# Substitutions in a nanobody against a DUF937 protein

The starting design was a 126-residue nanobody directed at a DUF937 domain-containing protein from Anaerolineae.

Target sequence: MDLHTVIRQLLPIIQDVIGGALKTSGAGVFGKMREVGSLAGFLRSAPQVFAGSELIKGLVSSLGDLDFSNMDLDDLDTGSVMDEVSNLDDLLSSAGLADEAENVKRFIFGLAENVAAASGSGVFGSGEKVSSDEASYLENLKSTLGL

Starting nanobody: QVQLVESGGGLVQAGGSLRLSCAASGRKRRIYEMGWFRQAPGKEREIVGAINLGDGSTYYADSVRGRVTISRDYAQNTVYLQMNSLKPEDTAVYYCAANTLVRKGFQLDEEYYDYWGQGTQVTVSS

All structures and effects on binding here are a prediction model's presumably reasonable guesses, not measurements. Numbering is sequential along each chain and follows no antibody scheme.

The nanobody sat on a mostly helical surface. In CDR3, T100, L101, V102 and K104 lay against target L11, P12, Q15 and the stretch from G64 to M71, while binder D114 paired with target R8. In CDR1, R29 and R30 formed salt bridges with acidic target residues, and Y32 met target M71 and D72.

Each step was compared with the incumbent, the best design up to that point.

## 1. Positions 30 and 54

R to K at position 30 in CDR1, with G to M at position 54 in CDR2, ranked better and gave a new incumbent. K30 kept the salt bridges to target D72 and D75, and M54 added packing against D72 where glycine had made no lasting contact. Either substitution could have been responsible.

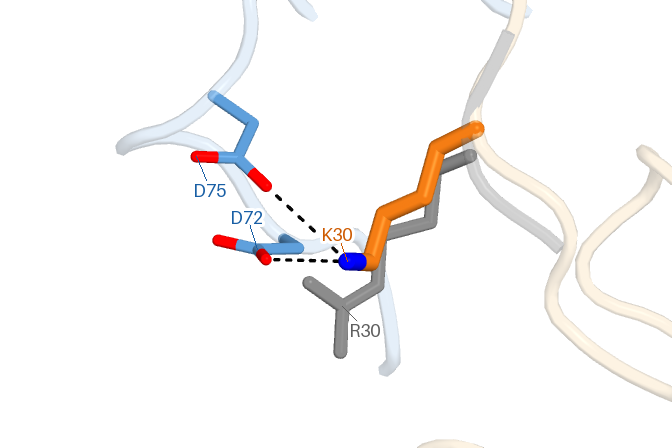
R to K at position 30, with the old side chain gray, the new one orange, and target D72 and D75 blue. Throughout, dashed lines are the polar contacts of just the one model drawn; the description keeps to bonds found in a majority of the models.

## 2. Position 54

M to R at position 54 left predicted affinity about the same, so M54 stayed. Arginine gave up target D72 to pack against and hydrogen-bond with target N70, apparently an even trade.

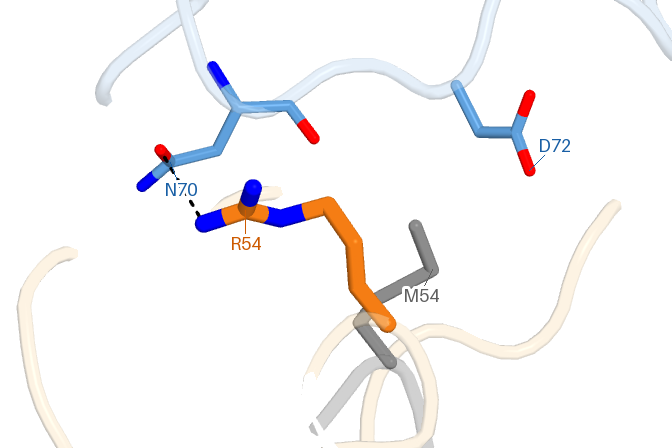
M to R at position 54, with target N70 and D72.

## 3. Position 102

V to P at position 102 in CDR3 was predicted to destabilize the complex greatly and was rejected. Valine had nestled among target Q15, D67, F68, N70 and M71. Proline touched only Q15 and D67 and lost the backbone hydrogen bond to Q15. Its ring restricts the backbone and removes the amide hydrogen, which may explain why binder K30, M54 and L101 also lost contacts.

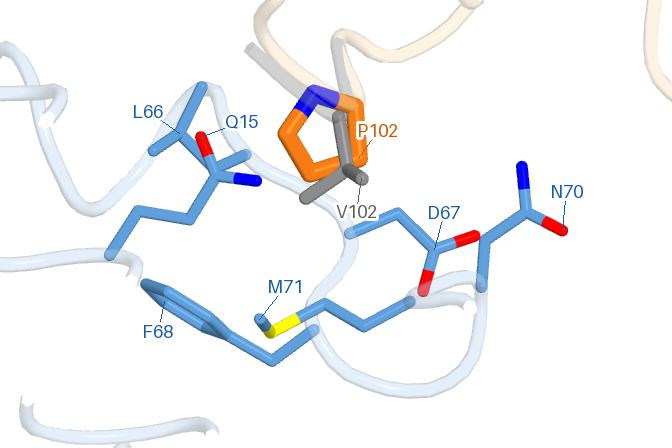
V to P at position 102, with target Q15, D67, F68, N70 and M71.

## 4. Positions 54 and 99

M to G at position 54, with N to S at position 99 in CDR3, was computed to be neutral, and the incumbent stood. Packing against target D72 disappeared, while neither residue at position 99 engaged the target. This suggested that the methionine contact was worth little, unless serine compensated.

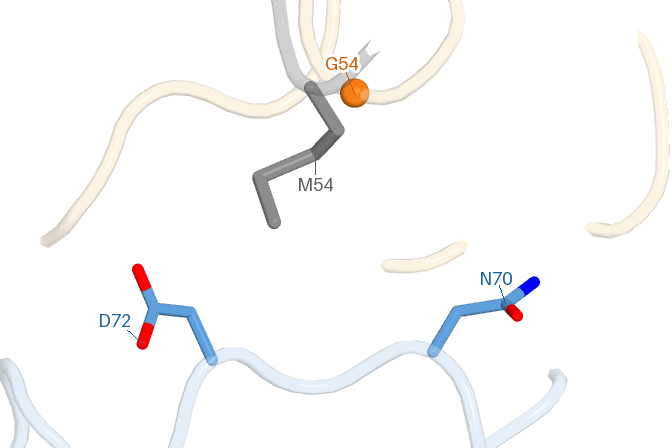
M to G at position 54, with target N70 and D72.

## 5. Position 29

R to G at position 29 in CDR1 lowered predicted affinity and was dropped. Arginine had formed salt bridges with target D16 and E84, rested against P12 and hydrogen-bonded to its backbone. Glycine did none of this, and binder K104 also lost its hydrogen bond to target G64. A long, positive side chain seemed to suit this acidic patch.

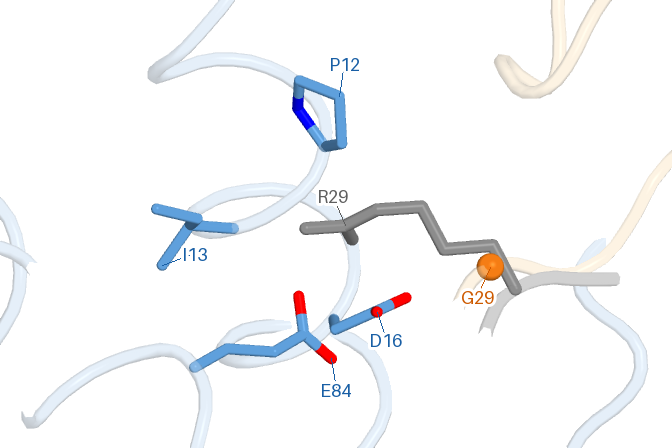
R to G at position 29, with target P12, I13, D16 and E84.

## 6. Positions 30 and 102

K to R at position 30, with V to L at position 102, ranked far worse and was discarded. R30 made the same contacts as lysine. L102 retained the backbone hydrogen bonds but no longer packed against target Q15, F68 or M71. The longer leucine probably fitted poorly where compact valine had sat, although it was not tested alone.

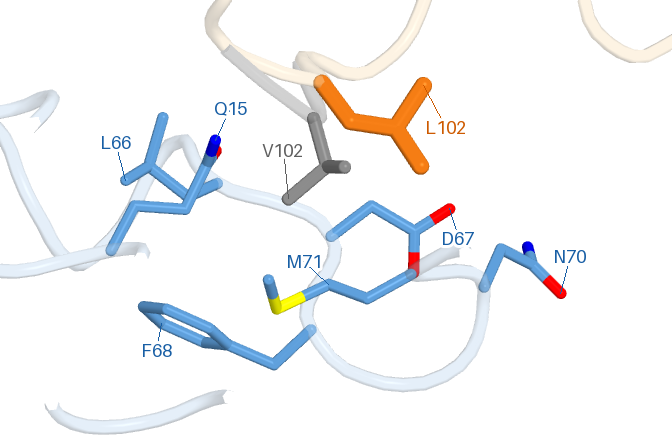
V to L at position 102, with target Q15, D67, F68, N70 and M71.

## 7. Positions 99, 105 and 112

N to S at position 99, G to E at position 105 and Y to P at position 112, all in CDR3, were together computed to be favorable and were carried forward. None of these positions held a steady target contact before or after. Elsewhere, binder E111 gained a hydrogen bond to target H4, while R29 lost its hydrogen bond to target P12 and L101 its packing against target Q15. The loop may have settled differently, but the contacts gave no clear explanation.

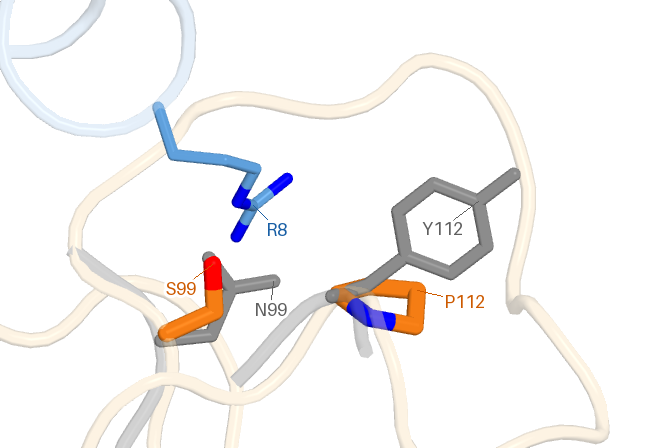
Y to P at position 112 and N to S at position 99, with target R8.

## 8. Positions 54 and 100

M to H at position 54, with T to M at position 100 in CDR3, ranked worse, and neither was kept. H54 moved from target D72 to N70, much as arginine had without penalty. M100 preserved the backbone hydrogen bond to target Q15. These contacts did not account for the decline.

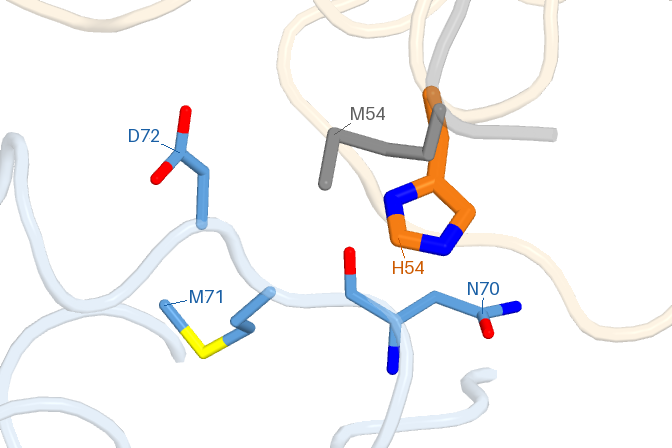
M to H at position 54, with target N70, M71 and D72.

## 9. Position 113

Y to D at position 113 in CDR3 was computed to be unfavorable, so tyrosine remained. It had only grazed target R8, whereas aspartate packed against R8 and formed a salt bridge. However, binder R103 now lay close to that same arginine. Repulsion between the two positive charges may have outweighed the new pairing.

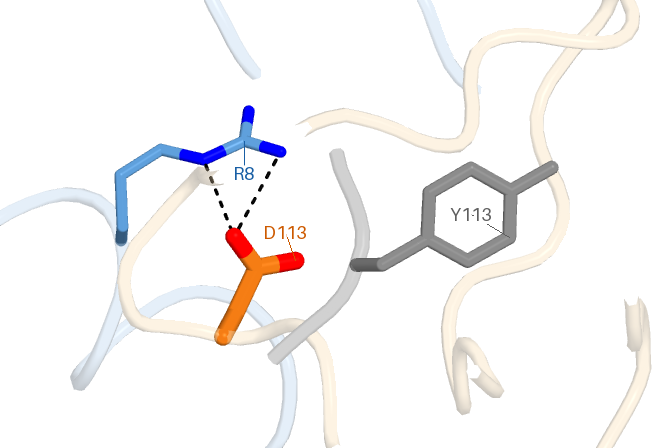
Y to D at position 113 beside target R8, with the old binder laid onto the new pose.

## 10. Positions 29, 32 and 114

R to G at position 29, Y to N at position 32 and D to M at position 114 were jointly predicted to destabilize the complex, leaving the incumbent in place. In CDR1, the salt bridges to target D16 and E84 vanished, as did tyrosine's contacts with target M71 and D72. In CDR3, M114 exchanged the salt bridge with target R8 for packing against P12. Since G29 had been unfavorable alone, the cost of the other two was unclear.

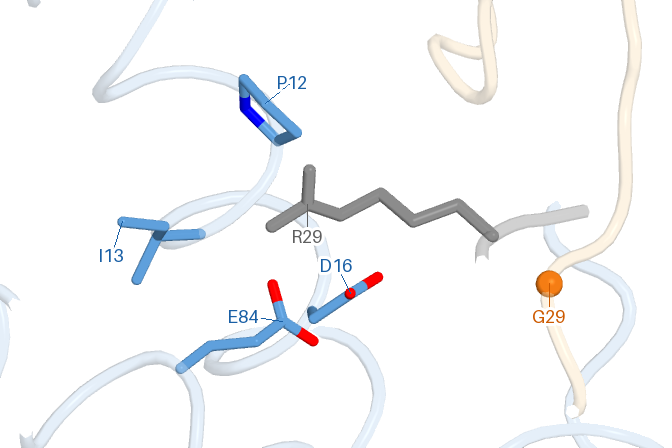
R to G at position 29, with target P12, I13, D16 and E84.

## 11. Position 103

R to F at position 103 in CDR3 raised predicted affinity and entered the incumbent. Arginine had only brushed target D65, L66 and D67. Phenylalanine packed against D65 and L66, and binder L101 regained contact with target Q15. The ring plausibly suited nonpolar L66, and removing a positive charge near target R8 may also have helped.

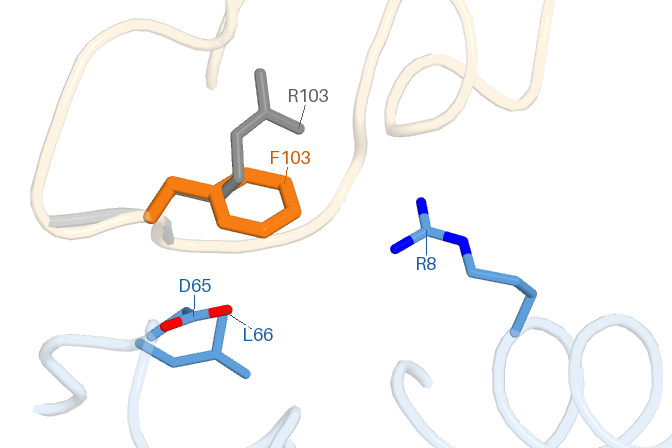
R to F at position 103, with target R8, D65 and L66.

## 12. Position 101

L to F at position 101 in CDR3 ranked worse and was set aside. The ring still touched target L11, P12 and L66, but both it and binder V102 lost their packing against target Q15. This hydrophobic site appeared to fit leucine better than a bulkier aromatic group.

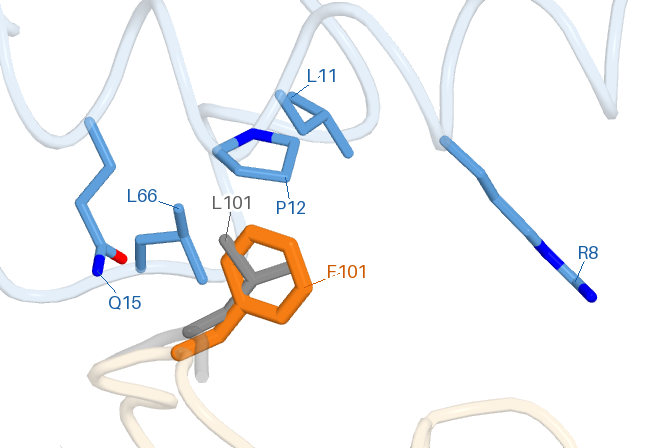
L to F at position 101, with target L11, P12, Q15 and L66.

## 13. Positions 29, 104 and 112

R to F at position 29, K to L at position 104 and P to S at position 112 were computed to be strongly unfavorable and were not adopted. The variant could not be placed reliably on the target, so its contacts were unknown. It lacked the charges of R29, which had paired with target D16 and E84, and K104, which had lain along target D65 to D67. Losing both beside acidic surfaces was a plausible cause, though no substitution was isolated.

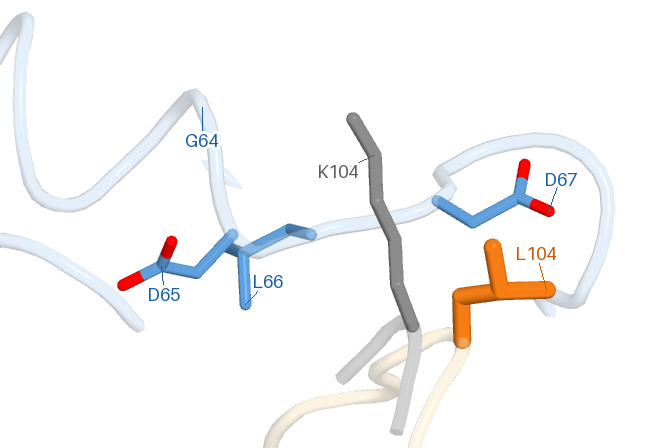
K to L at position 104 near target G64 to D67, with the variant laid onto the earlier design's pose.

## 14. Position 56

G to D at position 56 in CDR2 ranked about level with the incumbent, which was retained. Neither residue made a lasting target contact.

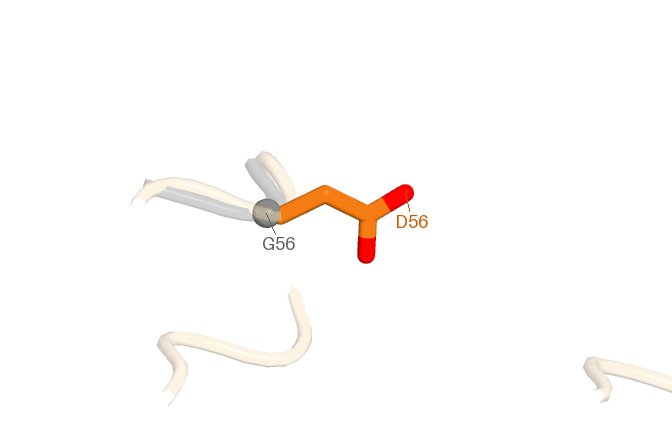
G to D at position 56, with no target residue close enough to draw.

## 15. Position 108

L to T at position 108 in CDR3 left predicted affinity essentially unchanged and was not kept. Both side chains stayed clear of the target, so the added polarity presumably mattered little.

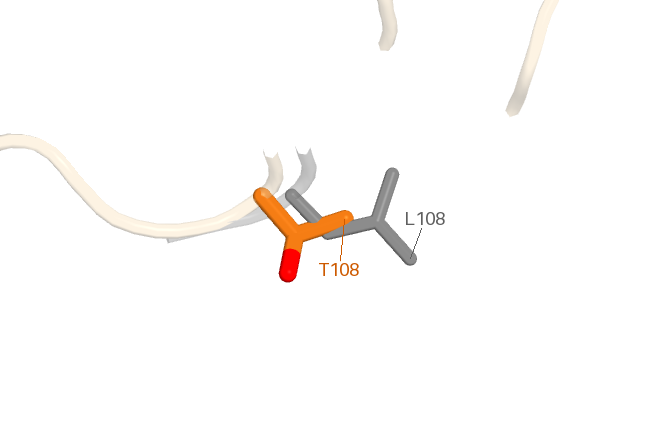
L to T at position 108, with no target residue within drawing range.

## 16. Positions 106 and 108

F to I at position 106, with L to T at position 108, was computed to be neutral, and the incumbent held. Both CDR3 positions lay outside the interface before and after.

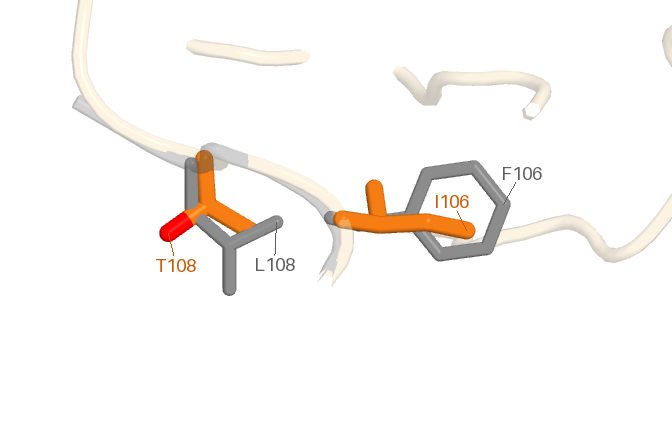
F to I at position 106 and L to T at position 108, with no target residue near enough to show.

## The resulting design and what the target favored

The best design came from step 11 and ranked far better than the start, with a confidently predicted interface. It carried K30, M54, S99, F103, E105 and P112.

Final nanobody: QVQLVESGGGLVQAGGSLRLSCAASGRKRKIYEMGWFRQAPGKEREIVGAINLMDGSTYYADSVRGRVTISRDYAQNTVYLQMNSLKPEDTAVYYCAASTLVFKEFQLDEEPYDYWGQGTQVTVSS

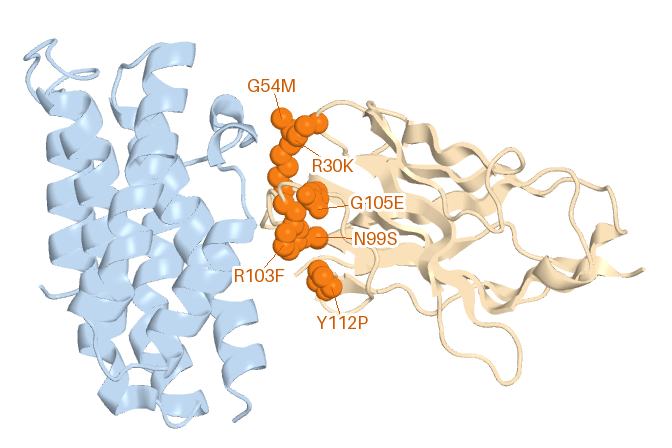
The whole final complex, with the target pale blue, the binder pale orange and side chains that differ from the start as orange spheres.

The predictions favored a closely fitted, nonpolar CDR3 core: leucine at 101 against target L11, P12 and L66, compact valine at 102 against Q15, F68 and M71, and phenylalanine at 103 against D65 and L66. Hydrogen bonds from the loop's backbone to target Q15, D65 and D67 accompanied this packing.

Around the core, they favored complementary charges, most clearly binder R29 facing target D16 and E84. The best design also placed K30 by target D72, K104 along target D65 to D67 and D114 by target R8, although their individual contributions were not isolated. Binder positions 56, 106 and 108 tolerated the substitutions tried, as did position 54 with arginine.

The predictions argued against proline, and probably leucine, at 102, phenylalanine at 101 and removal of the R29 side chain. They also disfavored aspartate at 113, whose new salt bridge came with like charges close together.